Editing a minibinder against the RecR Toprim domain

The target is the Toprim domain of recombination protein RecR from Clostridium perfringens.

Target sequence: DIICVVEQPKDIMTMEKVKEFNGLYHVLHGTISPMQGRGPQDIRIRELVARMSGDVKEVIVATNPTIEGEATAMYISKILKPLDVKVTRIAAGIP

Starting binder sequence: MRRRRREEESEEERWKDELAEMIAENLQRRYRAQGWTKESFKREIREFLDEAARRRRRRRRRR

In silico complex, binder last:
């Protein structure tokens, strides 16, 4: 099974318009952002890790192509790597 | 005359450093039993962010 990780609920609609994706979504409700006081514990990453309980084979990280979005994707990749889950990075937005 | 561009580059470097530091501290705490250090995480994260910034600049230059 595949989970696509996005920053905000509205990004689901963007992904649905552009990609042929038939898996589940996980919404972080933000990105890691020191300027806004948001660390990894302030967005829904803990919940994402909890969803990795054995049925998930791939996580697609589709945060925006900003520096904060790329940093969030990197963090997720690092914490999921030991769980034997394939982590793929794509940019949400323009095709 | 190029002061604005220099300030933008410095601000981006500061952003990347702050992001890498925050993430590295979190990863170190999560993986401390495995012997990983904050410095090694930060270095790897900075390299990743630098590459991502280069990809963004290439997209903005259409040729």
């Amino acid at each position: 099974d595949i989970i696509c990780v996005v920053e905000q609920p509205k990004d689901i609609m963007t992904m649905e318009k552009v990609k042929e994706f038939n898996g589940l979504y996980h919404v972080l409700h933000g990105t890691i952002s020191p300027m806004q006081g948001r660390g990894p514990q302030d967005i829904r990453i803990r919940e994402l890790v909890a969803r990795m309980s054995g049925d998930v084979k791939e996580v697609i990280v589709a945060t925006n192509p900003t520096i904060e979005g790329e940093a969030t994707a990197m963090y997720i990749s690092k914490i999921l790597k030991p769980l034997d889950v394939k982590v793929t990075r794509i940019a949400a937005g323009i095709p | 005359m190029r002061r604005r561009r220099r300030e933008e580059e410095s601000e981006e470097e500061r952003w990347k450093d702050e992001l890498a530091e925050m993430i590295a501290e979190n990863l170190q705490r999560r993986y401390r039993a495995q012997g990983w250090t904050k410095e090694s995480f930060k270095r790897e994260i900075r390299e990743f962010l630098d590459e991502a910034a280069r990809r963004r600049r290439r997209r903005r230059r259409r040729r």

All structures and binding outcomes here are computed, and none has been tested by experiment.

1. With E18Q, L27V and R59Q, the binder is predicted to grip the target worse than the starting design, which remains the current lead. Binder Leu27 originally rests against target Tyr75 and Lys78, and a shorter valine may not reach them. The variant cannot be placed reliably, however, so the cause is uncertain.

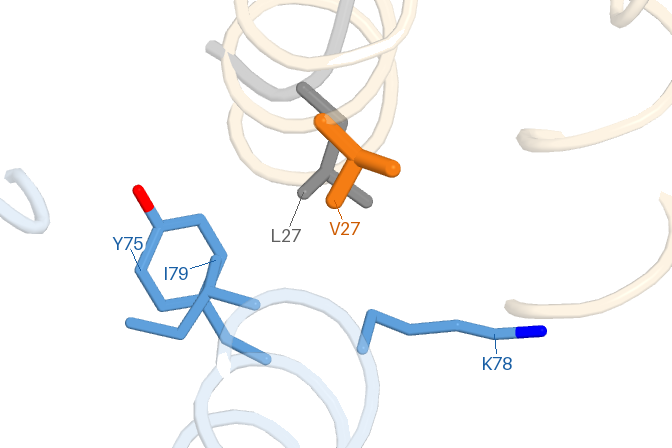
Binder edit L27V, with the old side chain gray, the new one orange, and target Tyr75, Lys78 and Ile79 blue. Only one of the repeated predictions is pictured each time, with dashes for its possible hydrogen bonds; some don't hold up in repeat predictions, and the text doesn't count them.

2. Due to Y31N, L49F, R55Y and R56L, the modelled interaction is undermined. In the current lead, Tyr31 hydrogen-bonds to the backbone of target Lys78, and binder Leu49 meets target Glu70 and Ala71. Asparagine may be too short and phenylalanine too bulky, though no dependable structure confirms either.

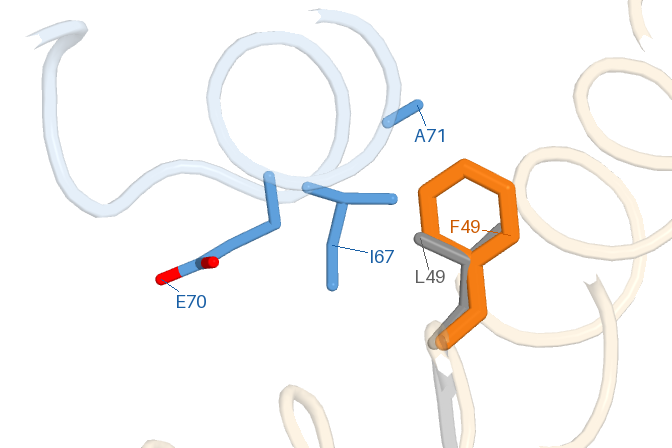
L49F, overlaid on the earlier pose, near target Ile67, Glu70 and Ala71.

3. With W15R, M22W and I45F, the predicted complex seems more loosely bound. Binder Trp15, Met22 and Ile45 start out against target Met35, Pro34 and Met74, respectively. Added charge or bulk could disturb these nonpolar contacts, but the new arrangement is unresolved.

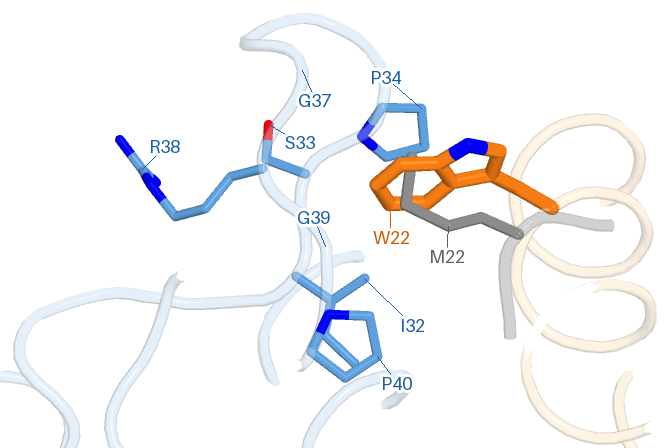
M22W beside target Ile32, Pro34, Arg38 and Gly39.

4. This round assesses the E12R, L27V, I45G and L49F variant, whose computed binding is weaker than the current lead's. No trustworthy pose emerges. Glycine removes the binder Ile45 side chain that meets target Met74 and may also loosen the second helix, although any of the edits could contribute.

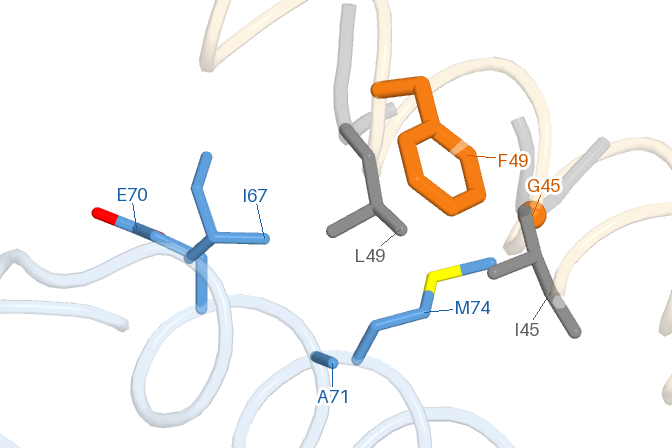
L49F and I45G, overlaid on the earlier pose, near target Glu70, Ala71 and Met74.

5. L27F and R55K leave the design a weaker binder in the prediction. Binder Arg55 only grazes target Glu70, and lysine keeps its charge, so suspicion falls on binder Leu27. A rigid ring may fit poorly against target Tyr75 and Lys78, though its placement is unknown.

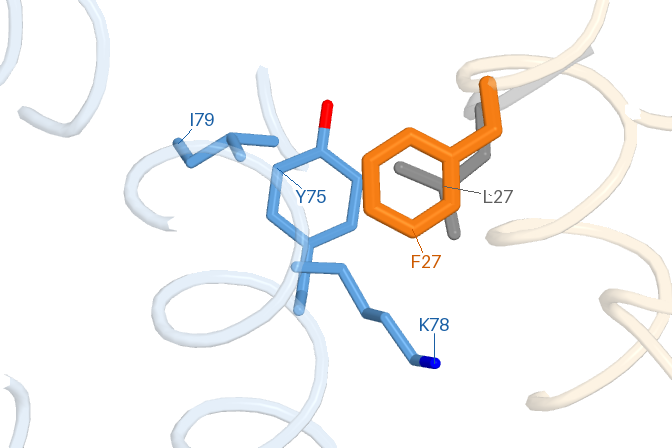
L27F beside target Tyr75, Lys78 and Ile79.

6. With K16D, N26L, R30I and R59D, the binder is expected to grip worse. Binder Asn26 hydrogen-bonds to target Gln41 and Tyr75, which a leucine side chain cannot do. That is a plausible cost, but the variant's contacts cannot be read with confidence.

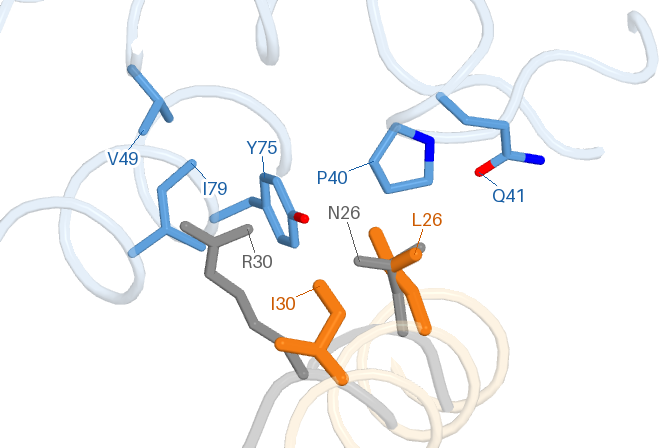
N26L and R30I, overlaid on the earlier pose, near target Gln41, Tyr75 and Ile79.

7. Due to M22L, I23Y, Y31F and E44Y, the predicted interaction is undermined. The pose is uncertain, but the edits remove the binder's Tyr31 hydroxyl and its Glu44 charge, from residues that both engage target Lys78. Tyrosine may also crowd binder Ile23's niche among target Ile32, Ala71 and Tyr75.

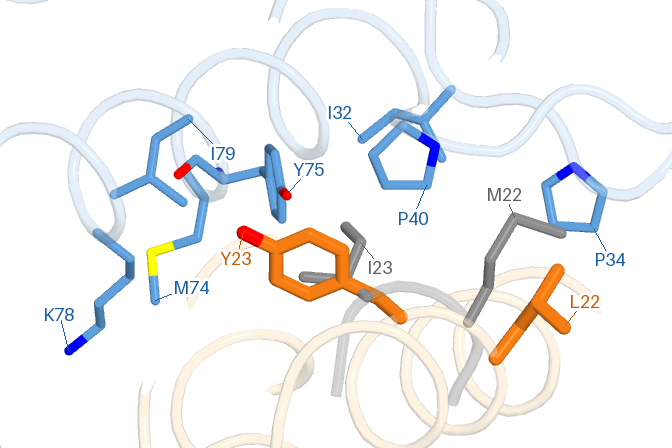
I23Y and M22L, overlaid on the earlier pose, near target Ile32, Pro34 and Tyr75.

8. With N26I and F48G, the modelled complex seems more loosely bound. The binder gives up the hydrogen-bonding amide of Asn26 and the Phe48 ring that covers target Glu70 and Met74. Either loss could matter, and there is no reliable structure to inspect.

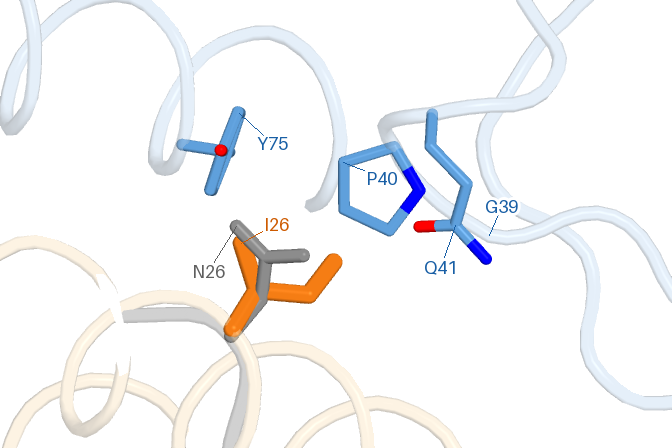
N26I, overlaid on the earlier pose, near target Pro40, Gln41 and Tyr75.

9. The E11R, R30I and R56L variant is assessed here, and its predicted binding is stronger than the current lead's. Binder Leu56 settles onto target Pro65, Thr66 and Ile67, which arginine only brushed. This packing may outweigh the binder's fainter contact from position 30 to target Ile79 and its lost Asn26 hydrogen bond to target Tyr75. Binder position 11 makes no lasting contact either way. All three edits carry forward.

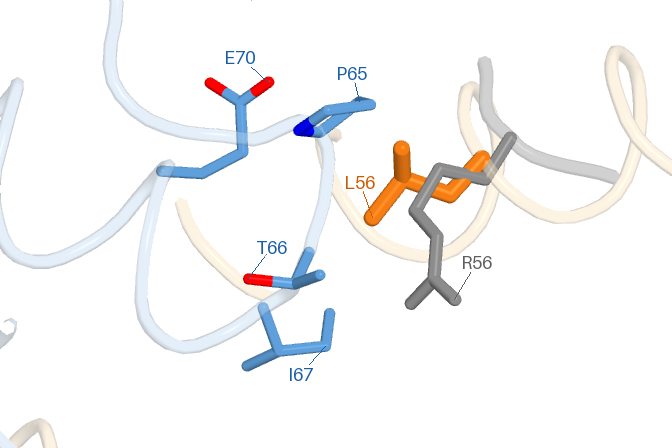
R56L beside target Pro65, Thr66 and Ile67.

10. W15L and E18M leave the design a much stronger predicted binder. Binder Trp15 meets only target Met35 in the current lead, whereas Leu15 also reaches target Ile67 and Glu68. Binder Met18 keeps glutamate's contact with target Pro34 but probably suits that nonpolar ring better. The hydrogen bond to target Tyr75 returns, though some packing on target Ile32 and Pro82 goes. Both edits are kept.

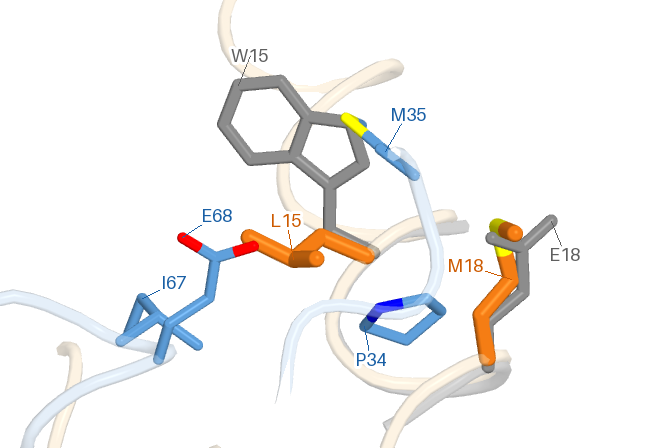
W15L and E18M beside target Pro34, Met35, Ile67 and Glu68.

11. With L15W and L27D, the binder is predicted to grip far worse. The first edit restores the bulky ring just removed, and the second puts a short, charged side chain where leucine lies against target Tyr75 and Lys78. Both could spoil packing, but no convincing pose is found.

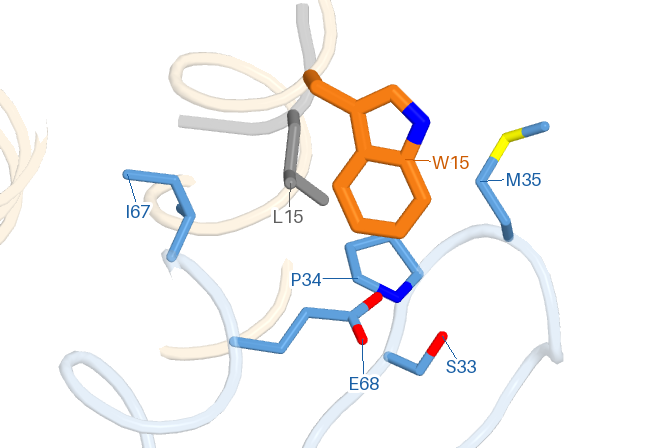
L15W beside target Pro34, Met35, Ile67 and Glu68.

12. Due to K16V, A52V, R59A and R63Q, the computed interaction is reinforced. Binder Val16 presses on target Ile67, which lysine only skimmed, and binder Ala53 joins it, suggesting a gain from covering this hydrophobic residue. Binder Val52 keeps alanine's contact with target Glu70, while binder Phe48 loses its own. The binder's Ala59 and Gln63 have no persistent contacts. All four edits enter the current lead.

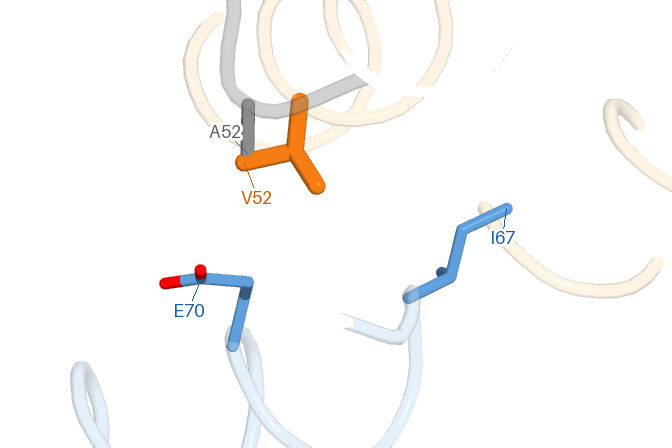
A52V beside target Ile67 and Glu70.

13. With E8R, S40D and F48Y, the modelled complex seems about as tightly bound. Binder positions 8 and 40 lie outside the interface, and Tyr48 meets target Met74 as phenylalanine does. Binder Met22 gains contact with target Pro40, while the hydrogen bond to target Tyr75 disappears. The current lead stays unchanged.

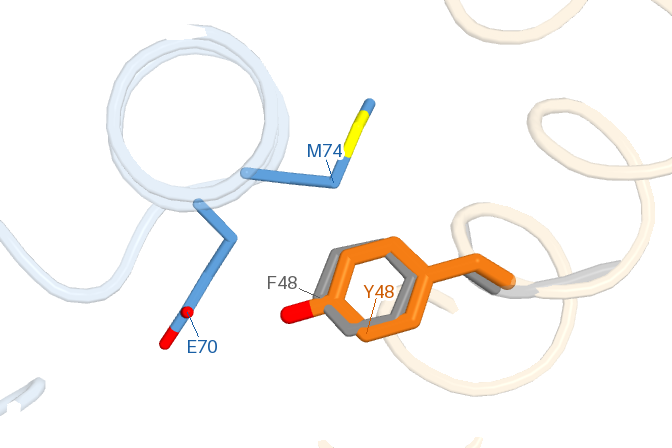
F48Y beside target Glu70 and Met74.

14. For the L19A and L56G variant, predicted binding is weaker than the current lead's. Binder Leu19 spans target Ile32, Pro34, Ile67, Glu68 and Ala71, but alanine reaches only Pro34. Binder Gly56 lets go of target Pro65, Thr66 and Ile67. New contacts elsewhere apparently fail to compensate for the two leucines.

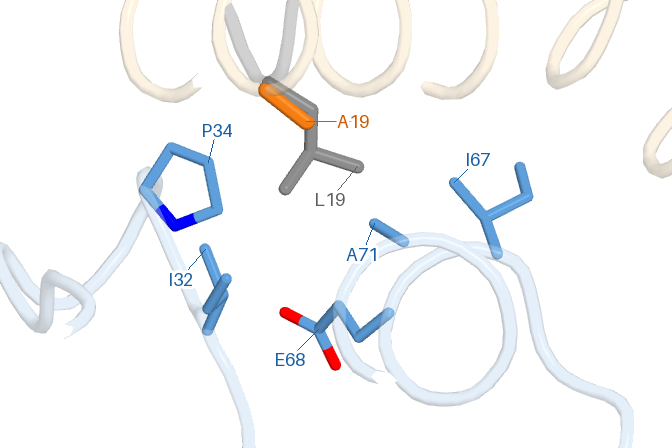
L19A beside target Ile32, Pro34, Ile67, Glu68 and Ala71.

15. L15E, N26Q, I30A and L56T leave a binder expected to be far weaker. Binder Glu15 replaces leucine's packing with a negative charge near target Glu68, probably causing repulsion. Binder Gln26 still touches target Tyr75 but loses the hydrogen bond, and binder Thr56 merely grazes target Pro65. Binder position 30 remains marginal.

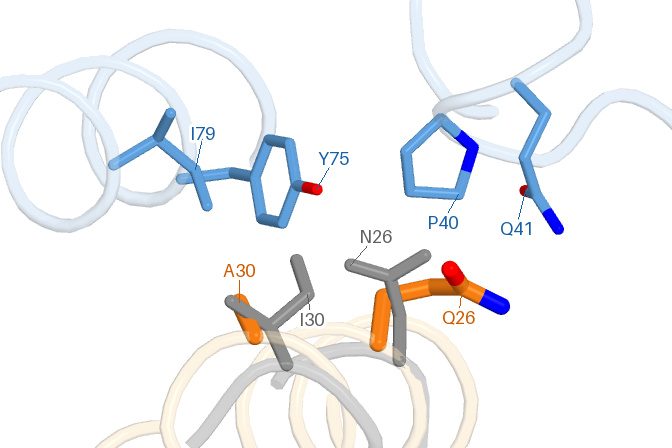
N26Q and I30A beside target Pro40, Gln41, Tyr75 and Ile79.

16. With L15I, I23M, L27E and Y31F, the binder's modelled grip is far worse. Its Ile15 only brushes target Ile67, suggesting that shape matters as well as hydrophobicity. Binder Met23 loses target Met74, binder Glu27 holds nothing steadily, and binder Phe31 loses the hydrogen bond to target Lys78. The damage may well be shared.

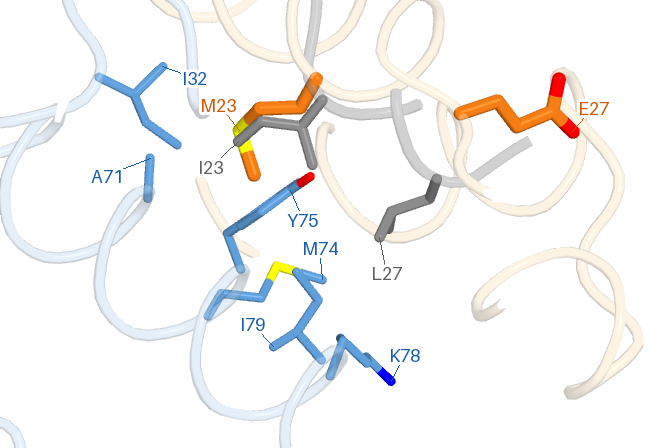
I23M and L27E beside target Ile32, Met74, Tyr75 and Lys78.

17. Due to L15H and L19H, the predicted interaction is severely undermined. Both binder leucines lie against target Pro34, Ile67 and Glu68. Flat, polar histidines are probably poor substitutes in this largely nonpolar packing, though the variant has no credible pose.

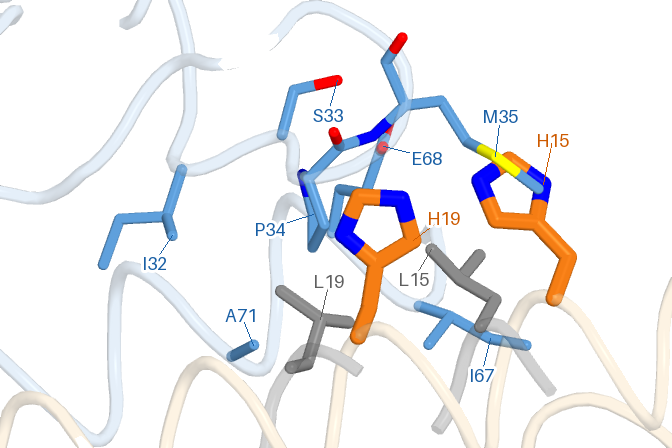
L19H and L15H, overlaid on the earlier pose, near target Pro34, Ile67 and Glu68.

18. With L19F, N26W and L49F, the computed complex seems far more loosely bound. Binder Leu19 and Leu49 both meet target Ala71, where larger rings may not fit, and tryptophan replaces the amide that bonds to target Tyr75. Without a reliable placement, crowding remains an inference.

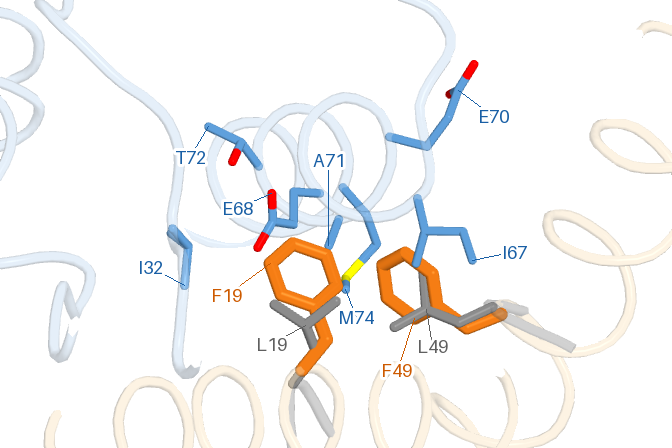
L19F and L49F, overlaid on the earlier pose, near target Ile32, Ile67 and Ala71.

The best design overall comes from round 12 and is predicted to bind far better than the start, with a confidently modelled interface. It carries E11R, W15L, K16V, E18M, R30I, A52V, R56L, R59A and R63Q.

Final sequence: MRRRRREEESREERLVDMLAEMIAENLQRIYRAQGWTKESFKREIREFLDEVARRLRRARRRQ

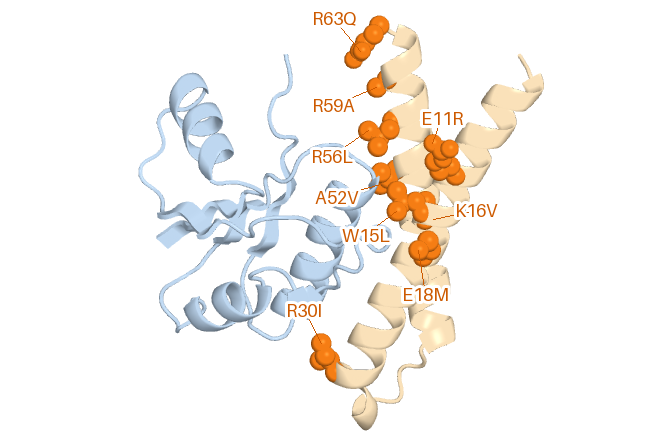
The final complex, with the target pale blue, the binder pale orange, and side chains that differ from the start as orange spheres.

The predictions favor a binder that covers target Ile32, Pro34, Ile67 and Ala71 with moderately sized nonpolar side chains. On the binder's first helix, these are Leu15, Val16, Met18, Leu19, Met22 and Ile23. Its second helix adds Leu49 and Leu56, places Val52 against target Glu70, and uses Ile45 and an aromatic ring at position 48 to cover target Met74.

Around target Tyr75 and Lys78, the predictions favor keeping binder Leu27 for packing, Asn26 and Tyr31 for hydrogen bonds, and Glu44 for a salt bridge. They disfavor charge at binder positions 15 and 27, rings at 15, 19, 23, 27 and 49, and trimming Leu19 or Leu56. Because every round combines edits, each of these single-position preferences is an inference.